Student: The target is a DUF1573 domain-containing protein from Crocinitomix: MKKLILIAGIALTITACTSNEGANDEARRTEYAKFLDSPTTIEYDEEVFNFGEVKEGEMVKHTFKFTNTGDEQLILVNVNGSCGCTVPESWPKHPIAPGEGGEISVVFNTNDRVGKAQKSIRIEANTAPVSTTAVQLVGTVVE

The starting design is a 72-residue minibinder: PPEPDDEELQRFFQQFEQMYDRQYQEFEKKNKKKKKSKEEEEKAFVQFSKQMQRRFQRMLAEFYERRRRRQQ

Predicted starting complex, target first:
């Protein structure tokens, strides 16, 4: 004559569907601040890419390769073009171990850009002697 | 896209672009005076571009260092 009350506690956690883009950027910046006291070095296989001649309206795509040449983890905090016409397409958001590398893919929109072009891509990272380095796209946009 | 809130950085990029254009015009004048093959012209442009990249990197580093000192 003992019916034991079975209490099954099921915690239903409702996961809110939110955009994580802002949270990922803030978390990455927090990791960057943590790595400021542990800088490393970065080397690019190619610091200047000459895309030659392209017709106006083409998208110039290029991938810059880099290596963490130091002894600490490398984190890329931000990658920006010097103008709205040049934007990063992809770059690693995770730490890069010593001796390992990564890729930075960029796109240059040549619309309304006839003439000689020099477009800079700025990379912010936990690097020494400076935390900001850059690579460049150079070439000619023809009609 | 980067926020335009960093007007000082945007002015730095504009100033570098103006200097690049002047240096490129002088480079182009020197190359027009010489009878060069296509291969020689490409090599000269690559060397010019490397020099400008190193100058850009130094100027950018100086820009951030000056900004950092003002914020101390």
């Amino acid at each position: 004559m003992k019916k034991l009350i079975l209490i099954a506690g099921i915690a239903l956690t409702i996961t809110a569907c939110t955009s994580n883009e802002g949270a990922n950027d803030e978390a990455r910046r927090t990791e960057y601040a943590k790595f400021l006291d542990s800088p490393t070095t970065i080397e690019y296989d190619e610091e200047v890419f000459n895309f030659g001649e392209v017709k106006e309206g083409e998208m110039v795509k290029h991938t810059f390769k880099f290596t963490n040449t130091g002894d600490e983890q490398l984190i890329l905090v931000n990658v920006n073009g010097s103008c709205g016409c040049t934007v990063p397409e992809s770059w690693p958001k995770h730490p890069i171990a010593p001796g390992e590398g990564g890729e930075i893919s960029v796109v240059f929109n040549t619309n309304d850009r006839v003439g000689k072009a020099q477009k800079s891509i700025r990379i912010e990272a936990n690097t020494a002697p400076v935390s900001t380095t850059a690579v460049q796209l150079v070439g000619t946009v023809v009609e | 896209p980067p926020e335009p809130d960093d007007e000082e950085l945007q002015r730095f990029f504009q100033q570098f672009e103006q200097m690049y254009d002047r240096q490129y015009q002088e480079f182009e004048k020197k190359n027009k005076k010489k009878k060069k093959s296509k291969e020689e012209e490409e090599k000269a442009f690559v060397q010019f571009s490397k020099q400008m990249q190193r100058r850009f990197q130094r100027m950018l580093a100086e820009f951030y260092e000056r900004r950092r000192r003002r914020q101390q």

How does it sit?

Tutor: Two helices lie against a site made mostly of target strands. The first meets target Ser82, Lys116, Gln118 and Lys119; the second reaches from target Asn50 and Val138 to Arg122 and Thr132. Every structure and binding outcome here is computed, not measured.

Student: Each trial edits the baseline, the best design so far. Binder Phe16 packs on target Gln118, while binder Tyr64 hydrogen-bonds to Arg122 and rests on Thr132. Could F16Y+Y64H boost affinity?

Tutor: No, predicted binding falls, and no reliable pose emerges. The shorter histidine may not reach tyrosine's partners.

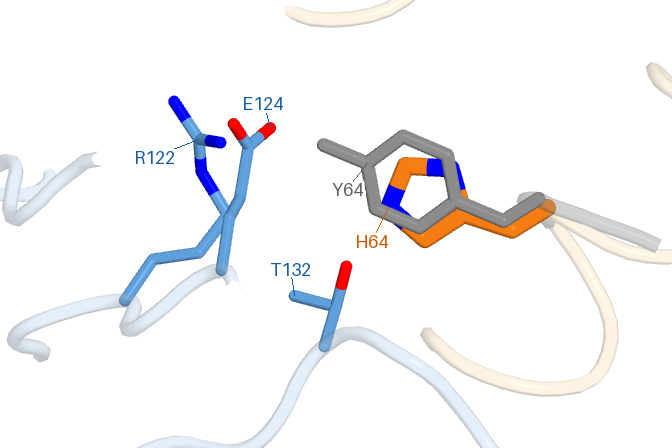
Y64H overlaid on the earlier pose near Arg122 and Thr132, with the old side chain gray, the new orange and target residues blue. Dashes in these pictures mark polar contacts in a single prediction; the description keeps to bonds found in a majority of the models.

Student: Binder Phe13 touches target Ser82, and binder Gln57 hydrogen-bonds to Ala134's backbone. Is F13S+Q57T worse than the baseline?

Tutor: Yes, it is predicted to be worse, with uncertain placement. Both side chains shrink, perhaps forfeiting those contacts.

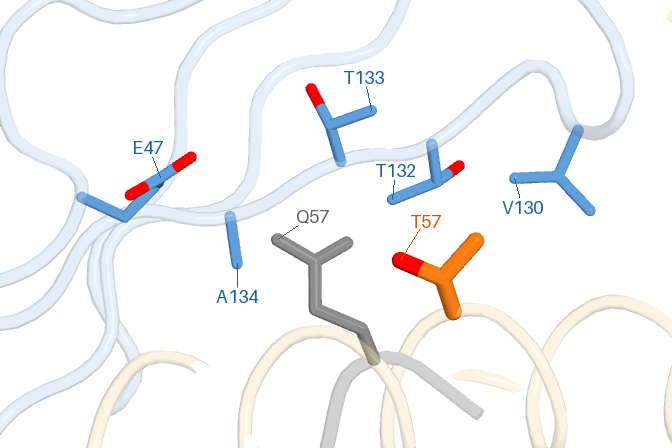
Q57T near target Thr133 and Ala134.

Student: Binder Pro2, in a loop, has no steady partner, Tyr24 packs on target Lys116, and Ser49 grazes target Val48 and Val138. Describe how P2S+Y24K+S49D binds.

Tutor: More weakly in the model, without a clear pose. Lysine might repel Lys116, and aspartate suits greasy valines poorly.

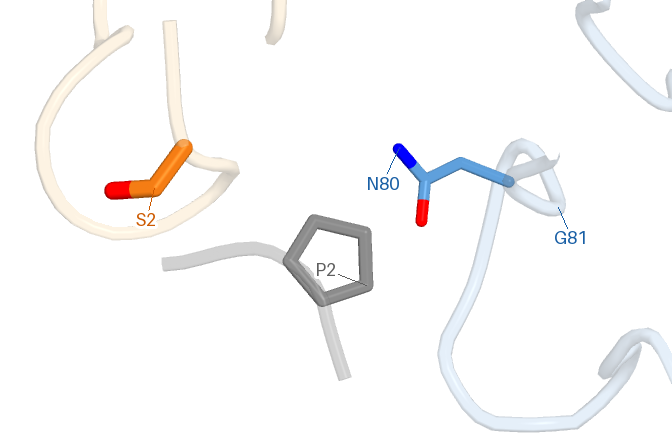
P2S overlaid on the earlier pose near target Asn80 and Gly81.

Student: Binder Tyr24 meets target Lys116, and binder Leu60 lies against Arg122 and Thr132. How does Y24R+L60V fare?

Tutor: Worse, by prediction, and its position is unresolved. Positive charge beside Lys116 is again suspect, though valine may also pack less well.

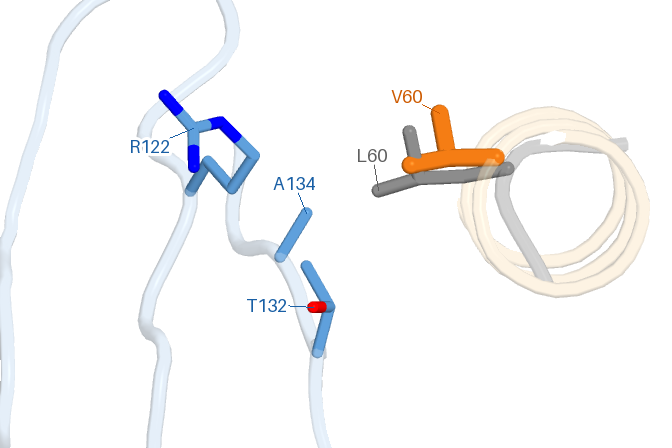
L60V overlaid on the earlier pose near target Arg122 and Thr132.

Student: Binder Pro2 is free, Leu9 brushes target Arg122, and Gln57 contacts target Thr133 and Ala134. Would P2E+L9I+Q57I make the binder better?

Tutor: Probably not; it looks worse, with no dependable pose. Isoleucine cannot supply Gln57's hydrogen bond, which may matter.

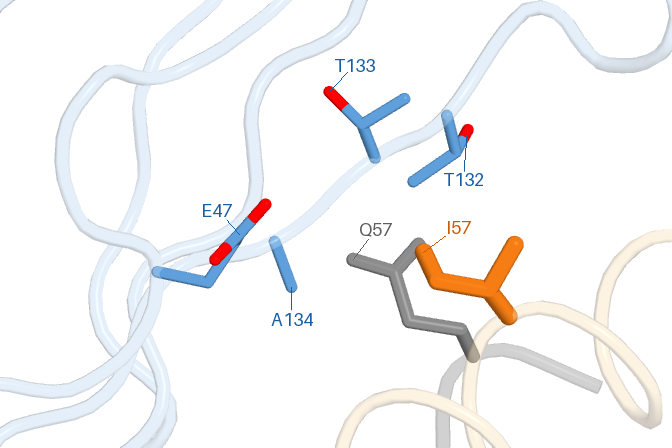
Q57I near target Thr133 and Ala134.

Student: Binder Gln53 hydrogen-bonds to target Gln136 and Ala134's backbone; binder Ala61 skims Val130. Could Q53K+A61L strengthen binding?

Tutor: No, it likely weakens it, and the pose is uncertain. Glutamine both donates and accepts hydrogen bonds, whereas lysine only donates, a possible handicap.

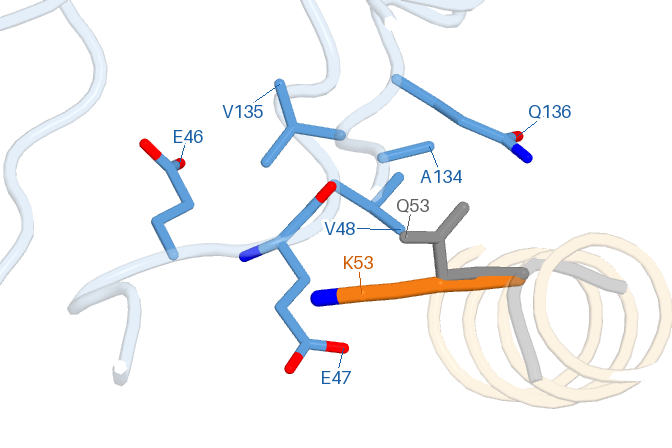
Q53K overlaid on the earlier pose near target Ala134 and Gln136.

Student: Binder Met19 lacks a steady contact, Phe56 packs on target Ser120 and Ala134, and Gln57 bonds to that alanine's backbone. Is M19E+F56L+Q57K worse?

Tutor: No, it is predicted to be far better and becomes the baseline. The pose shifts, and binder Lys57 forms a salt bridge with target Glu47. Glu19 stays free and Leu56 makes only light contact, while binder Phe13 leaves Ser82 for target Arg122, Thr132 and Ala134. The charge pair and repacking plausibly both help.

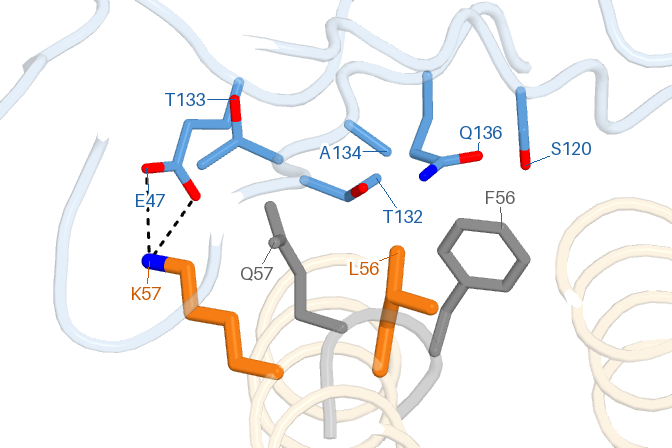
Q57K and F56L near target Glu47, Ala134 and Gln136.

Student: Binder Phe16 now grazes target Gln118, Ser120 and Gln136; binder Phe45 packs on Asn50 and Val138. Describe how F16Y+F45Y binds.

Tutor: More tightly, the model says, so both edits stay. Tyr16 still touches lightly, while Tyr45 packs on target Lys116 and Val138. Elsewhere, binder Glu3 and Tyr64 engage target Ser131, and binder Asp6 pairs with Arg122, suggesting better seating overall. F16Y's earlier loss may therefore reflect Y64H or the old pose.

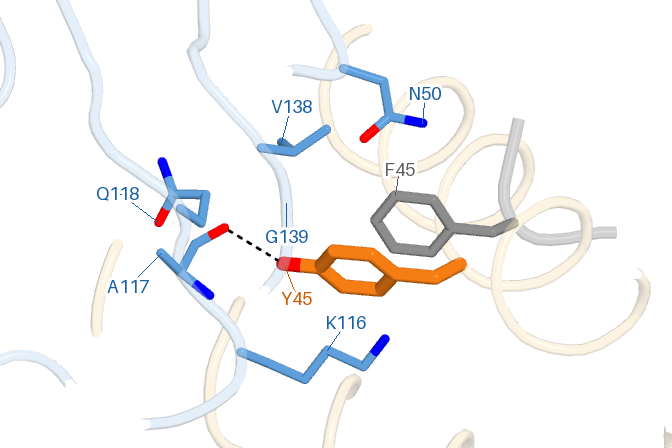
F45Y near target Asn50, Lys116 and Val138.

Student: Binder Glu17 brushes target Ser82, and binder Gln53 hydrogen-bonds to Glu47, Gln136 and Ala134. How does E17H+Q53H fare?

Tutor: Far worse in prediction, with no convincing pose. A rigid ring probably cannot reproduce glutamine's bonding network.

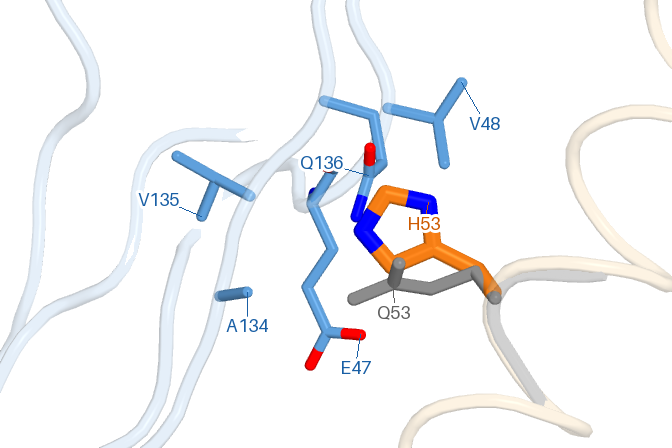
Q53H overlaid on the earlier pose near target Glu47, Ala134 and Gln136.

Student: Binder Glu17 lies by target Ser82, and binder Tyr45 covers Lys116 and Val138. Would E17I+Y45V help?

Tutor: Probably not; it looks far worse, and its placement is unclear. Valine may be too small to span that patch, though losing glutamate could also cost.

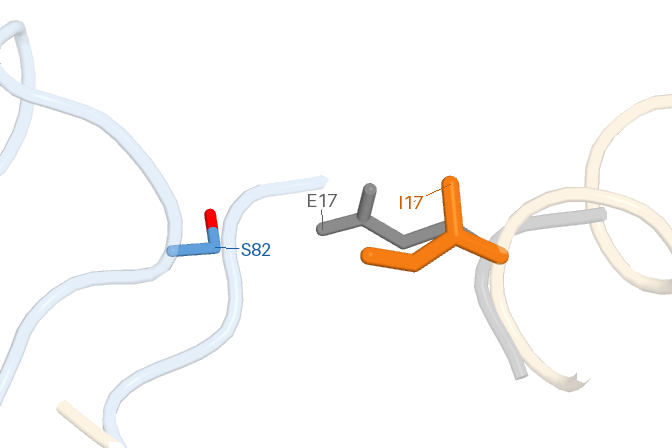
E17I overlaid on the earlier pose near target Ser82.

Student: Binder Tyr24, Val46 and Ser49 rest on target Lys116, Asn50 and Val138, respectively. Could Y24V+V46N+S49A boost affinity?

Tutor: Yes, it likely does, and this becomes the baseline. Val24 and Ala49 keep those contacts, while Asn46 hydrogen-bonds to Asn50. Each seems well matched: amide against amide, alanine against valine, and an uncharged group beside lysine.

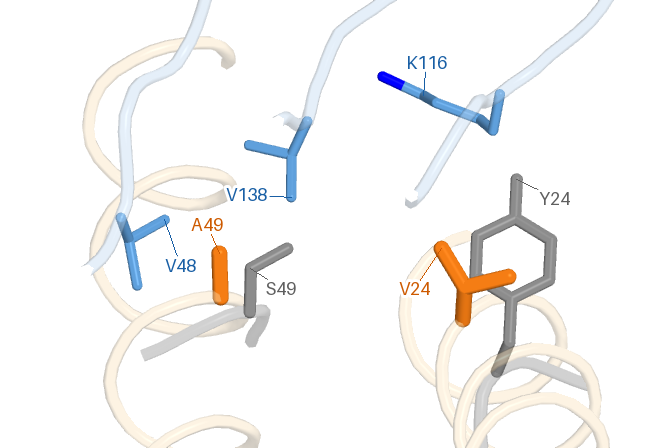
S49A and Y24V near target Lys116 and Val138.

Student: Binder Lys50 is free, Gln53 holds its network around target Glu47, and Tyr64 hydrogen-bonds to target Ser131 and Thr132. Is K50Q+Q53G+Y64H worse?

Tutor: Yes, worse as modelled. Gln50 and Gly53 only graze target Val48, and His64 keeps just its packing on Val130. Binder Glu3 and Asp6 lose their bonds too. Those lost polar contacts probably outweigh binder Tyr16's closer hold on target Gln118 and Gln136.

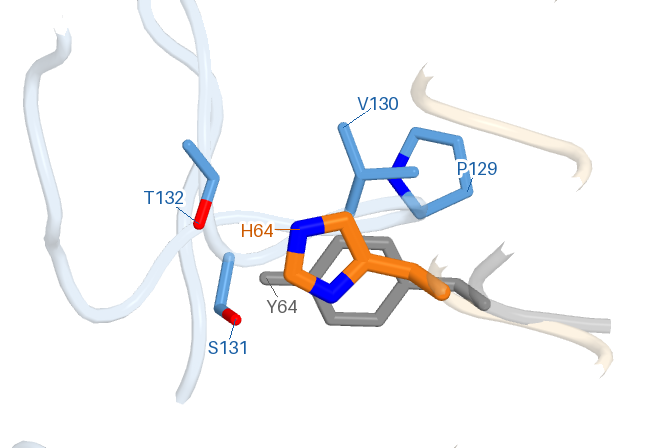
Y64H near target Val130, Ser131 and Thr132.

Student: Binder Leu9 packs on target Arg122, Glu124 and Thr132, Tyr45 on target Lys116 and Val138, and Leu56 skims target Ala134 and Gln136. Describe how L9F+Y45F+L56K binds.

Tutor: Far more weakly, by prediction, with no trustworthy pose. Crowding at 9, a lost hydroxyl at 45 or buried charge at 56 could each contribute.

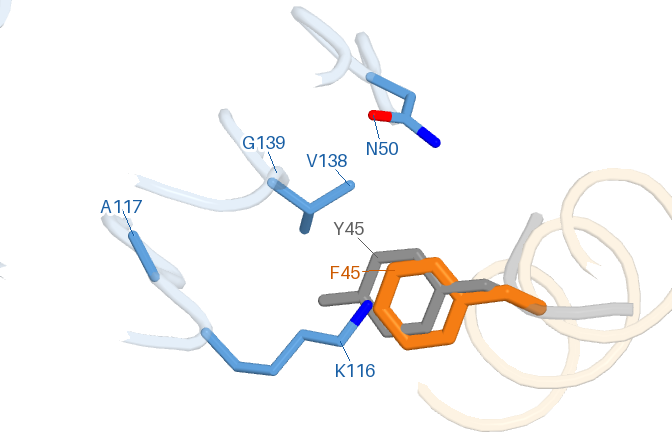
Y45F overlaid on the earlier pose near target Lys116 and Val138.

Student: Binder Ala49 sits on target Val138, with binder Leu56 near Ala134 and Gln136. How does A49V+L56V fare?

Tutor: Predicted binding is worse. Val49 adds target Val48 and Val56 grazes Gln136, but binder Tyr45 leaves Val138 and Gln53 loses its bond to Ala134. Extra bulk at 49 may displace its neighbours.

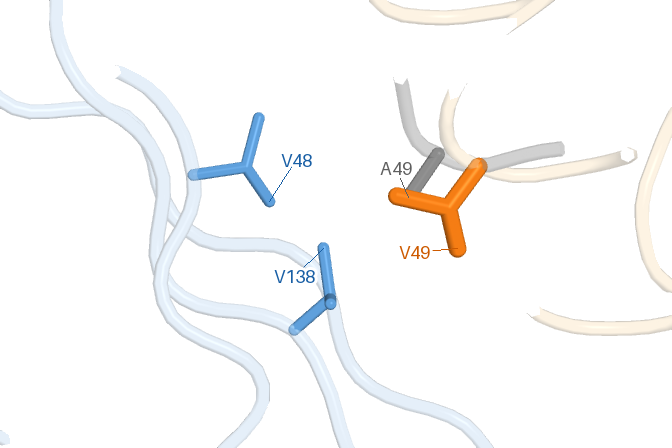
A49V near target Val48 and Val138.

Student: Binder Asp6 pairs with target Arg122 but lies near negative Glu124; binder Gln18 and Lys43 have no steady partners. Would D6Q+Q18R+K43R improve things?

Tutor: Probably not; it looks about unchanged, so the baseline stands. The new arginines stay free, while Gln6 hydrogen-bonds to target Asn80, Arg122 and Glu124. Those bonds and reduced repulsion may offset the lost salt bridge.

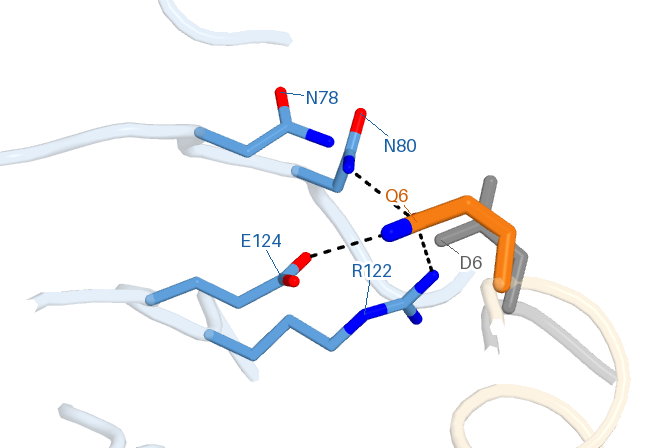
D6Q near target Asn80, Arg122 and Glu124.

Student: Binder Tyr16 brushes target Gln118, Glu28 packs on target Lys116, and Glu42 hydrogen-bonds to target Asn50. Could Y16F+E28K+E42I boost affinity?

Tutor: No, it likely lowers it. Phe16 packs on Gln118, but Lys28 and Ile42 hardly touch their partners, and binder Glu3 and Asp6 lose their bonds. Repulsion from Lys116 and the missing Asn50 bond are plausible causes.

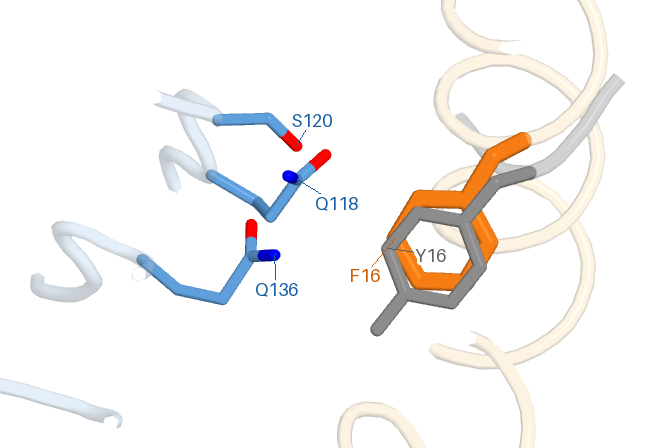
Y16F near target Gln118, Ser120 and Gln136.

Student: Binder Tyr16 skims target Gln118, Tyr64 grips target Val130 through Thr132, and Arg68 hydrogen-bonds to target Pro129's backbone. Is Y16K+Y64R+R68E worse?

Tutor: Yes, far worse in the model, and the pose shifts. Lys16 and Glu68 find no steady partner. Arg64 takes over the Pro129 bond and touches Val130 but abandons Ser131 and Thr132. Binder Glu3, Asp6 and Leu9 also lose contacts, suggesting this end loosens.

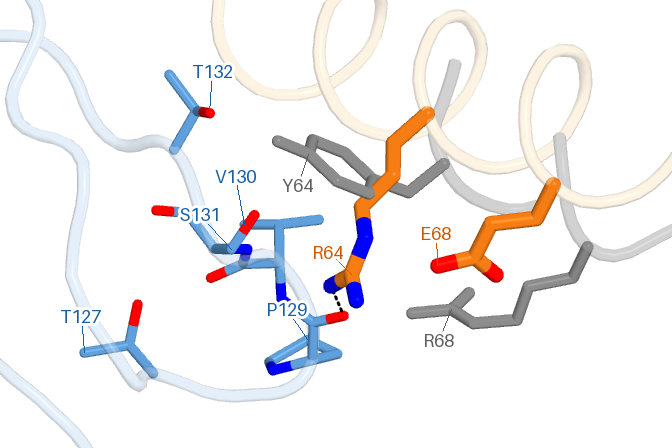
Y64R and R68E near target Pro129, Val130, Ser131 and Thr132.

Student: Which design is best overall?

Tutor: The one carrying F16Y+M19E+Y24V+F45Y+V46N+S49A+F56L+Q57K, predicted to bind far better than the start, with a confident interface: PPEPDDEELQRFFQQYEQEYDRQVQEFEKKNKKKKKSKEEEEKAYNQFAKQMQRRLKRMLAEFYERRRRRQQ

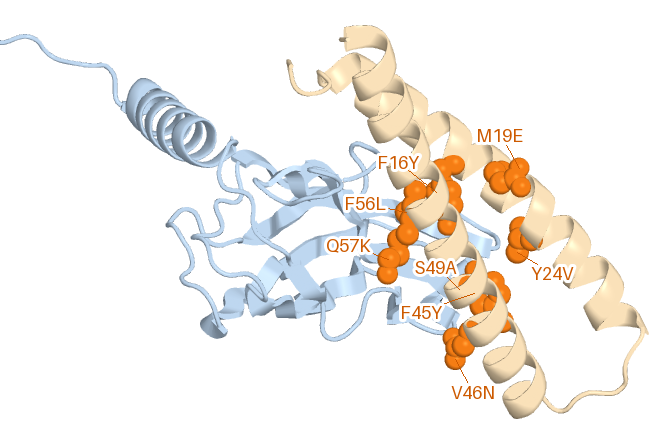
The final complex, with the target pale blue, the binder pale orange and changed side chains as orange spheres.

Student: What does this target want from a binder?

Tutor: Edits came in groups, so each position's role is inferred. The predictions favor binder Gln53 bonding to target Glu47, Gln136 and Ala134, with positive Lys57 also engaging Glu47. At one end, they favor binder Tyr64 on target Val130 through Thr132, Arg68 on Pro129's backbone, and hydrophobic Leu9 and Phe13 against Arg122 and Thr132. Binder position 6 appears to accept aspartate or glutamine.

At the other end, they favor binder Tyr45 across target Lys116 and Val138, small Ala49 on Val138, and polar Glu42 and Asn46 facing Asn50. Between the ends, they favor keeping binder Tyr16, Leu56 and Glu17, which pairs with target Lys119 in the final model.

They disfavor positive charge at binder 24 or 28 beside target Lys116, charge or bulk at 49, branched threonine or isoleucine at 57, and replacing Gln53 or Tyr64.